The binder covered a helical face of pRO-2.5, a synthetic protein. One side of this surface ran from Glu19 and Arg22 through the small residues Ala23, Ala25, Ser26, Ala29 and Ser30. The other carried Leu49, Val51 and Ala55 among the charges of Arg48 and Glu52. All structures here were computed, and each gain or loss in binding was a prediction, never a measurement.

Target sequence: GSEYEIRKALEELKASTAELKRATASLRASTEELKKNPSEDALVENNRLIVEHNAIIVENNRIIAAVLELIVRAIK

Starting nanobody (VHH): QVQLQESGGGLVQAGGSLRLSCAASGNISRYRETGWYRQAPGKEREFVASIDTFGITFYADSVKGRFTISRDNAKNTVYLQMNSLKPEDTAVYYCAVIGLYDTSTGTRHDYWGQGTQVTVSS

The predicted pose of the binder on its target:
């Protein structure tokens, strides 16, 4: 039923949010390394982590929207 | 392309220890995350532990203080030391590498091993 679907979606959101937190920590570390030891390789790596971080944010937002849609359907 | 092979699983009594290894065919040190997931029968696969390119480690709350992840870059291998094992740790453990985002396709391909069984008896 809808309770099962909502619970499953919330578990997915928790996992996605945890991944986002890990990606944020990695990006912060990359930025600190770039500041301490500037190099083209460090800049390229930082840019790749930014792109990955943005992709994770987009996926997290998709999951949030899906959870909200399920909740709206359940209260109608 | 990265290929992953887990080893070190087995049967152990509660309170015991196991060390899992994940040998990779490709250079994994440059990927954002290498780590371990597990799946118990009838449950969703869940995150256990990871280590990033900078050596920062992450753990699920259920394993903090009992499990330790480490990496040997020279051997291209990641380890999971599991101490104080409980019956609820019983699962197939999968090594995973989070792939790089491919801007041309808008996708990310993650790499998974075939898994190693860990069984903790009471």
């Amino acid at each position: 039923g809808s309770e099962y679907e909502i619970r499953k979606a919330l578990e997915e959101l928790k996992a996605s949010t945890a991944e986002l937190k890990r990606a944020t920590a990695s990006l912060r570390a990359s930025t600190e390394e770039l500041k301490k030891n500037p190099s083209e390789d460090a800049l390229v790596e930082n840019n790749r982590l930014i792109v990955e971080h943005n992709a994770i944010i987009v996926e997290n937002n998709r999951i949030i929207a899906a959870v909200l849609e399920l909740i709206v359907r359940a209260i109608k | 392309q990265v290929q992953l092979q887990e080893s070190g699983g087995g049967l152990v009594q509660a309170g015991g220890s196991l060390r899992l290894s994940c040998a990779a065919s490709g250079n994994i040190s440059r990927y954002r995350e290498t780590g371990w997931y597990r799946q118990a029968p009838g449950k969703e696969r869940e995150f256990v532990a990871s280590i990033d390119t900078f050596g920062i480690t992450f753990y699920a709350d259920s394993v903090k203080g009992r499990f330790t992840i480490s990496r040997d870059n020279a051997k291209n291998t990641v380890y999971l030391q599991m101490n104080s094992l409980k019956p609820e740790d019983t699962a197939v453990y999968y090594c995973a590498v989070i792939g790089l985002y491919d801007t041309s396709t808008g996708t990310r391909h993650d790499y998974w091993g075939q898994g190693t069984q860990v069984t903790v008896s009471s």

Residues were numbered sequentially along each chain, not by an antibody scheme. In the starting design, Arg32 of CDR1 formed salt bridges with target Glu19 and Glu52, and Arg108 of CDR3 also paired with Glu19. Binder Glu33, Phe47 and Phe58 gathered around target Arg22. Every mutation was made in the nanobody and judged against the baseline, the best design up to that point.

## Mutant 1

Tyr101Glu, in CDR3, was predicted to improve binding. The tyrosine had lain against target Val51, Glu52 and Ala55, whereas the glutamate only grazed Arg48. Neighbouring Leu100 gained a backbone hydrogen bond to target Arg48 and packing against Glu52. The benefit may therefore have come from the loop settling differently, since the new side chain did little directly. This mutant became the baseline.

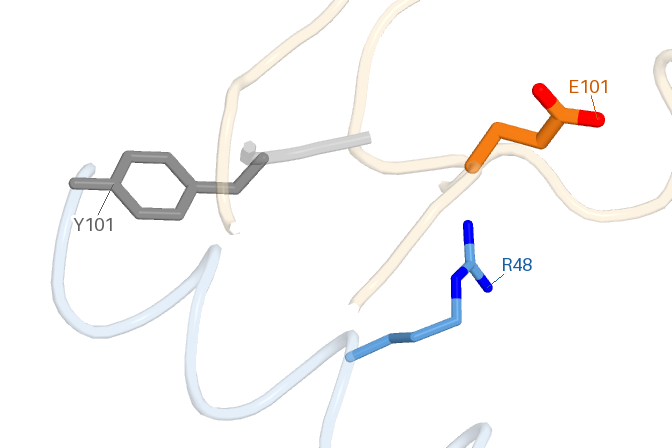
Tyr101Glu near target Arg48, with the old side chain in gray, the new one in orange and target residues in blue. Throughout, dashed lines are the polar contacts of just the one model drawn; the text counts only contacts that most of the models share.

## Mutant 2

Leu100Phe, also in CDR3, was predicted to bind far more weakly. Leucine had packed against target Arg48, Val51 and Glu52. Phenylalanine traded Val51 for Leu49 and lost the backbone hydrogen bond to Arg48. Hydrogen bonds from binder Arg30 to target Arg48 and from binder Tyr37 to target Arg22 also disappeared. A large, flat ring probably fitted this spot less well than a branched aliphatic chain, so leucine stayed.

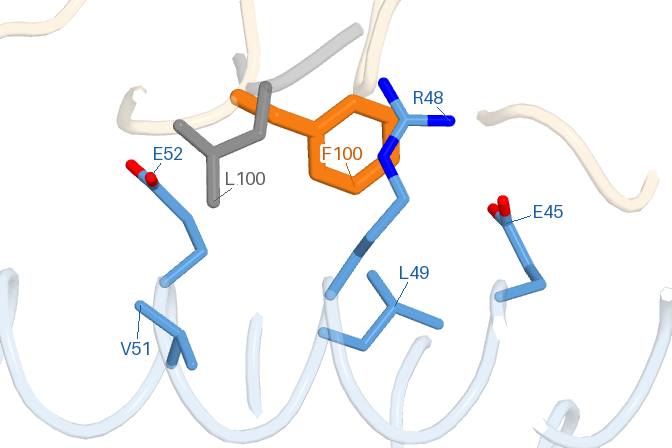
Leu100Phe among target Arg48, Leu49, Val51 and Glu52.

## Mutant 3

Arg32Glu, in CDR1, underperformed severely in silico, and no reliable binding pose emerged. The arginine had bridged target Glu19 and Glu52 while lying against Ala23 and Leu49. Reversing its charge would place a carboxylate between acidic residues, likely turning attraction into repulsion. The mutation was dropped.

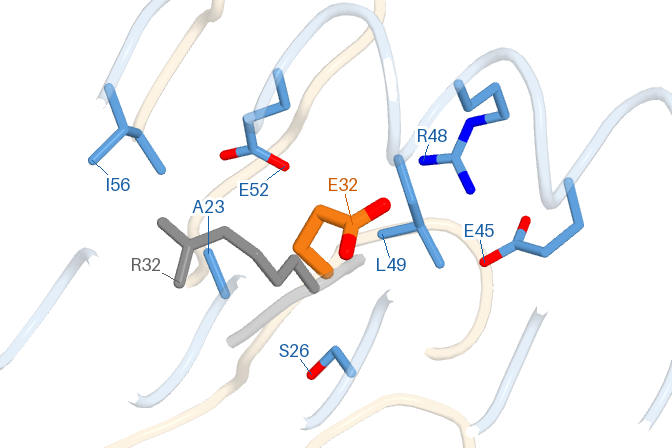
Arg32Glu laid onto the baseline pose, near target Ala23, Ser26, Leu49 and Glu52.

## Mutant 4

Gly99Lys, in CDR3, was predicted to impair binding. Glycine had just brushed target Glu52, and lysine found no lasting partner despite that nearby acid. Binder Asp102 and Arg108 gained salt bridges with target Arg48 and Glu52, respectively, but Arg32 lost its packing on target Ala23 and Arg30 its backbone hydrogen bond to Arg48. The added side chain may have shifted the loop unfavourably. The baseline was kept.

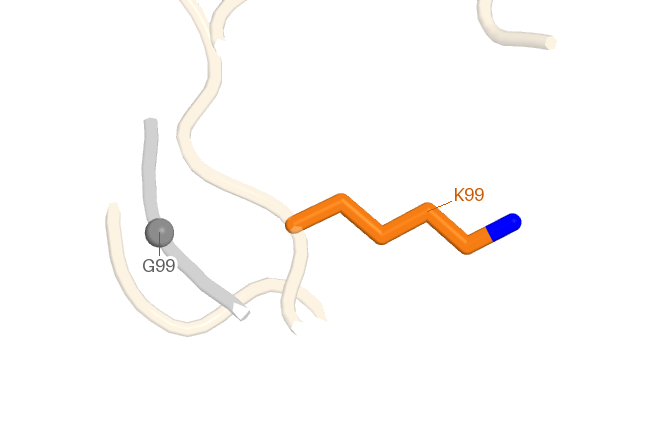
Gly99Lys, with no target residue close enough to be drawn.

## Mutant 5

Ile56Trp/Leu100Arg/Arg108His was predicted to weaken binding greatly, and the complex could not be modelled with confidence. Ile56 in CDR2 had lightly touched target Ala25 and Ala29. In CDR3, Leu100 had packed beside target Arg48, where another arginine risked repulsion, and Arg108 had paired with Glu19, which a short, mostly neutral histidine would struggle to do. The effects could not be separated, and none of the mutations was retained.

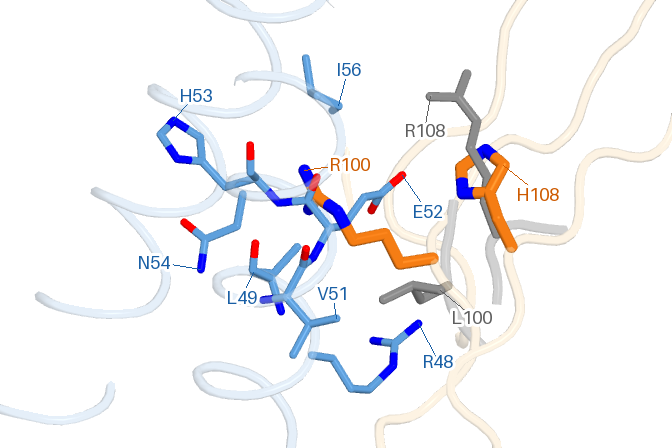
Leu100Arg and Arg108His laid onto the baseline pose, near target Arg48, Val51, Glu52 and Ile56.

## Mutant 6

Arg108Phe fell far below the baseline in silico and likewise gave no trustworthy pose. Phenylalanine could not replace the arginine's salt bridge with target Glu19. As a single mutation, it suggested that this CDR3 position needed a long, positive side chain, in keeping with the preceding mutant. Arginine was retained.

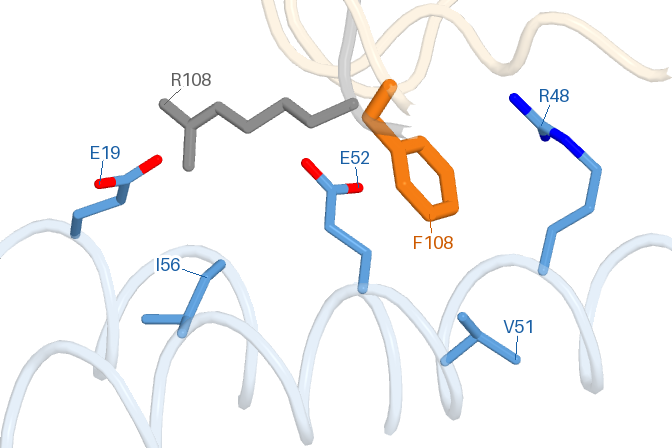
Arg108Phe laid onto the baseline pose, near target Glu19, Glu52 and Ile56.

## Mutant 7

Gly106Ala, in CDR3, left predicted binding essentially unchanged. Glycine had made no consistent contact, and the added methyl group only skimmed target Val51. There was apparently room for it but little to gain, and the baseline stood.

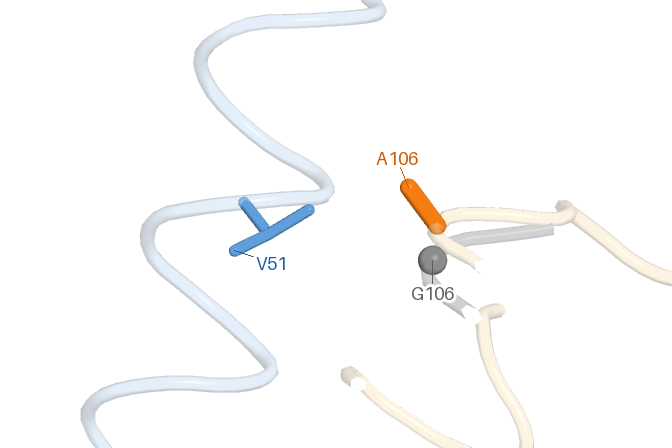
Gly106Ala beside target Val51.

## Mutant 8

Arg32Lys/Thr53Arg/Ile98Leu was predicted to impair binding severely, with no dependable pose. Thr53 in CDR2 had been in slight contact with target Glu45, and Ile98 in CDR3 with Glu19 and Glu52. Lysine preserved the charge at binder position 32 but lacked the broad guanidinium group that can engage acids on either side. That was a plausible cause, though the other mutations could also have contributed. All were discarded.

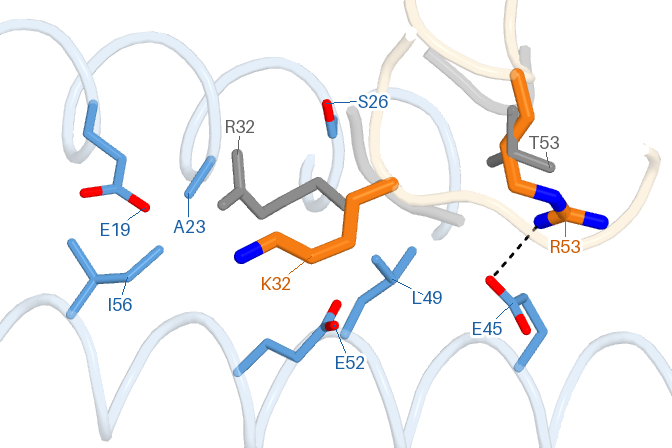
Arg32Lys and Thr53Arg near target Glu19, Glu45, Leu49 and Glu52.

## Mutant 9

Phe54His, in CDR2, was predicted to bind more tightly. Phenylalanine had rested on target Ala29, Ser30 and Leu49. Histidine kept Ser30, reached target Glu33 and Glu45, and hydrogen-bonded to Glu45, as binder Thr53 now did too. A polar ring seemed to suit this acidic edge, even though the backbone hydrogen bonds from binder Arg30 and Leu100 to target Arg48 were lost. His54 joined Glu101 in the baseline.

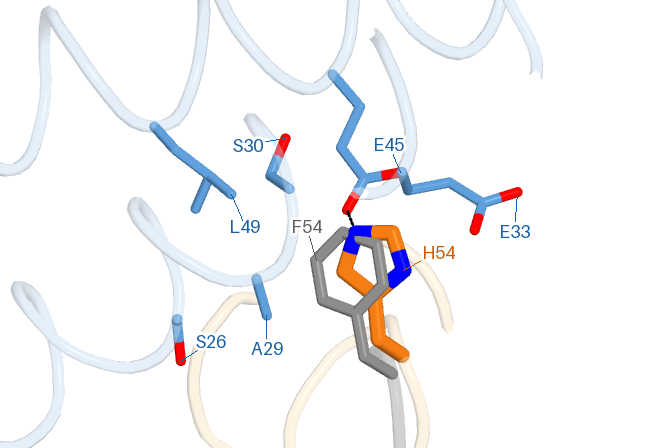
Phe54His among target Ala29, Ser30, Glu33, Glu45 and Leu49.

## Mutant 10

Gly99Ser underperformed in silico. Like lysine before it, serine gave up glycine's faint contact with target Glu52 and made no stable one of its own. Binder Arg32 stopped packing on target Glu19, and Glu101 lost a backbone hydrogen bond to Arg48. With the surrounding residues as they were, the loop may have favoured glycine's flexibility. The baseline did not change.

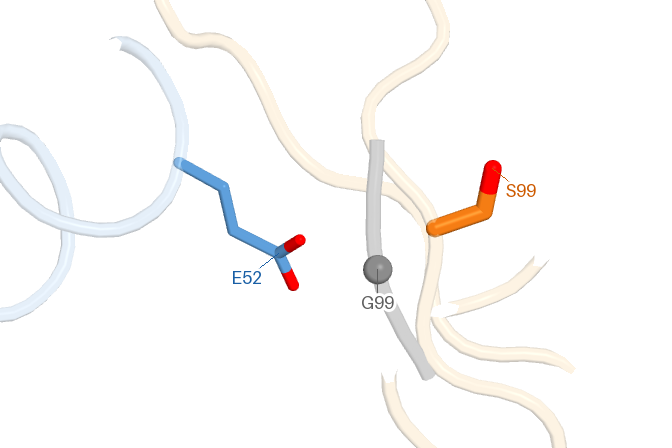
Gly99Ser near target Glu52.

## Mutant 11

For Arg32Asn/Ser50Glu/Phe58Tyr, predicted binding was far weaker and the pose was uncertain. A short, neutral asparagine could not reproduce the salt bridges from Arg32 to target Glu19 and Glu52. The CDR2 mutations altered the surroundings of target Arg22, which Ser50 had grazed and Phe58 had packed against along with Ala25. Losing Arg32 was the likeliest explanation, though it was not isolated here. The set was rejected.

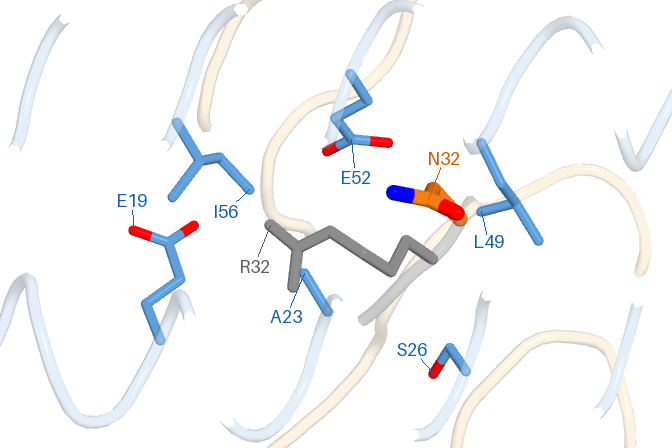
Arg32Asn laid onto the baseline pose, near target Glu19, Ala23, Leu49 and Glu52.

## Mutant 12

Glu33Gln/Ser50Ala/Ile98Val was predicted to impair binding greatly. At binder position 33 in CDR1, glutamine removed a like-charge approach to target Glu19 but reduced the salt bridge with Arg22 to a hydrogen bond. Ala50 no longer touched target Arg22, and Val98 no longer touched Glu19. Hydrogen bonds from binder Tyr37 to target Arg22 and from His54 to Glu45 also went. A looser hold on Arg22 may have cost most, but no single mutation could be blamed, and none was kept.

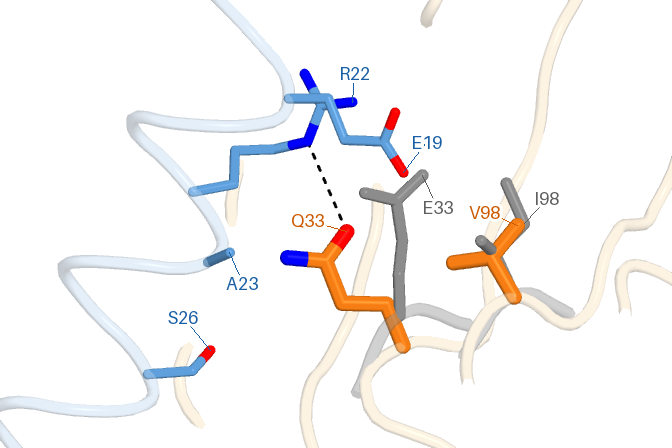
Glu33Gln and Ile98Val near target Glu19, Arg22, Ala23 and Ser26.

## Mutant 13

Arg32Glu/Ser50Asn/Gly99Leu underperformed by a wide margin in silico, yielding no credible pose. Ser50 and Gly99 had only brushed target Arg22 and Glu52, respectively. The charge reversal between target Glu19 and Glu52 had already been very damaging alone and probably sufficed again, so little could be learned about its companions. The baseline remained.

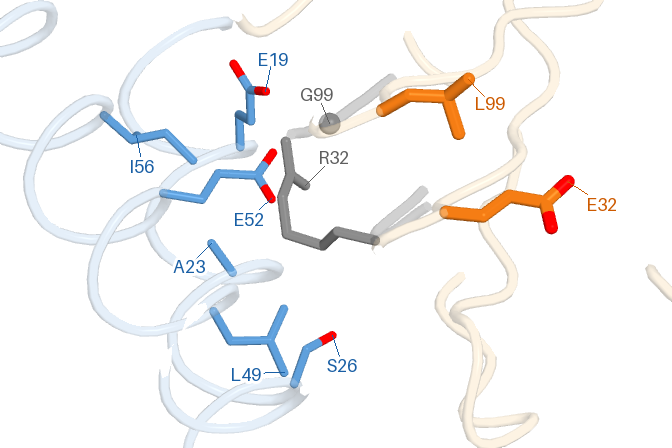
Arg32Glu and Gly99Leu laid onto the baseline pose, near target Glu19, Leu49 and Glu52.

## Mutant 14

Ser50Tyr was predicted to bind much more weakly, and the nanobody could not be placed reliably. The small serine had sat at the fringe of target Arg22, which binder Glu33, Phe47 and Phe58 already surrounded. Tyrosine probably crowded this arrangement, and it was not carried forward.

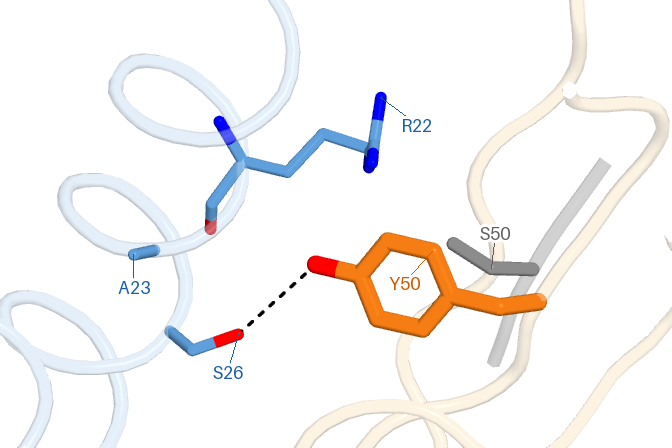
Ser50Tyr near target Arg22, Ala23 and Ser26.

## Mutant 15

His109Tyr, in CDR3, performed about as well as the baseline in silico. Neither side chain held a contact with the target. Other contacts shifted in both directions: binder Arg32 gained packing on target Ser26, for example, while His54 lost its hydrogen bond to Glu45. With no clear net benefit, histidine stayed.

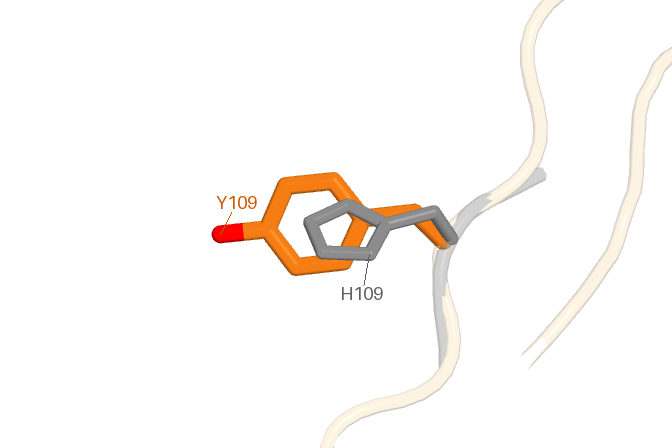
His109Tyr, with no target residue near enough to appear.

## Mutant 16

Ile98Asn/Gly99Ser/Asp110Thr, all in CDR3, was predicted to improve binding. Asn98 barely reached target Glu52 and lost isoleucine's slight contact with Glu19, while Ser99 and Thr110 had no persistent target contact. Elsewhere, binder Arg32, Glu33 and Ile56 gained packing on target Ser26, Arg22 and Ala25, respectively. An unfavourable approach between binder Arg30 and target Arg48 vanished, though so did the Tyr37 hydrogen bond to Arg22 and the packing of Arg32 on Glu19.

The mutated residues' own contacts did not explain the gain, which may have come from reshaping the loop. Gly99Ser had been unfavourable alone, so the credit belonged only to the combination. All three mutations entered the baseline.

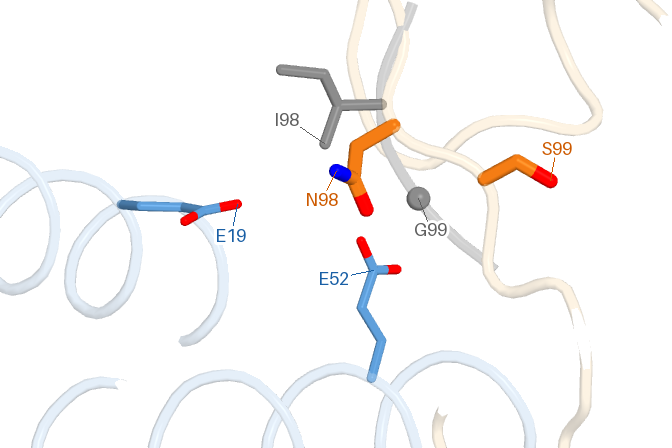
Ile98Asn and Gly99Ser near target Glu19 and Glu52.

## Mutant 17

Asp52Glu, in CDR2, made no appreciable difference to predicted binding. Both acids hydrogen-bonded to target Ser26, and the longer glutamate also packed against it. Either length seemed acceptable, and aspartate was kept.

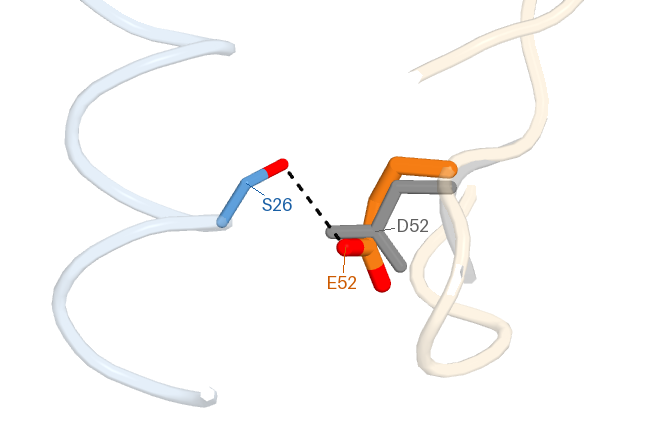
Asp52Glu beside target Ser26.

## The final design

The best design was mutant 16, carrying Phe54His/Ile98Asn/Gly99Ser/Tyr101Glu/Asp110Thr. It was predicted to bind far more tightly than the starting nanobody, with a confidently modelled interface.

Final sequence: QVQLQESGGGLVQAGGSLRLSCAASGNISRYRETGWYRQAPGKEREFVASIDTHGITFYADSVKGRFTISRDNAKNTVYLQMNSLKPEDTAVYYCAVNSLEDTSTGTRHTYWGQGTQVTVSS

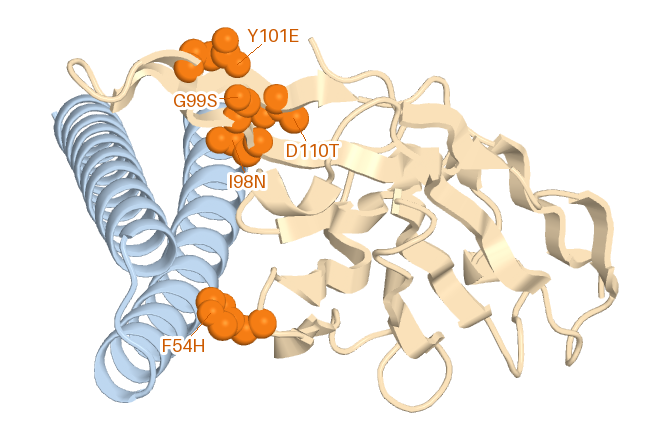
The final complex, with the target in pale blue, the binder in pale orange and the side chains that differ from the start as orange spheres.

## What this target wanted from a binder

The predictions favoured arginine at binder positions 32 and 108, with Arg32 spanning target Glu19 and Glu52 and Arg108 pairing with Glu19 while packing on Ala55 and Ile56. Target Arg22 was best served by an acid at binder position 33, the aromatic Phe47 and Phe58, and a small residue at 50, although of these only position 50 was varied alone. Framework Glu44 added a salt bridge to target Lys8 in the final model.

Around this core, the predictions favoured leucine at binder position 100 against target Arg48, Val51 and Glu52, and either acid at 52 facing Ser26. Glutamate was preferred over tyrosine at 101, and histidine over phenylalanine at 54, where the ring finally rested on target Ala29 and Ser30.

The predictions argued against replacing either key arginine, putting a bulky ring at binder position 50 or 100, or changing Gly99 by itself. Serine at 99 was favoured only together with Asn98 and Thr110.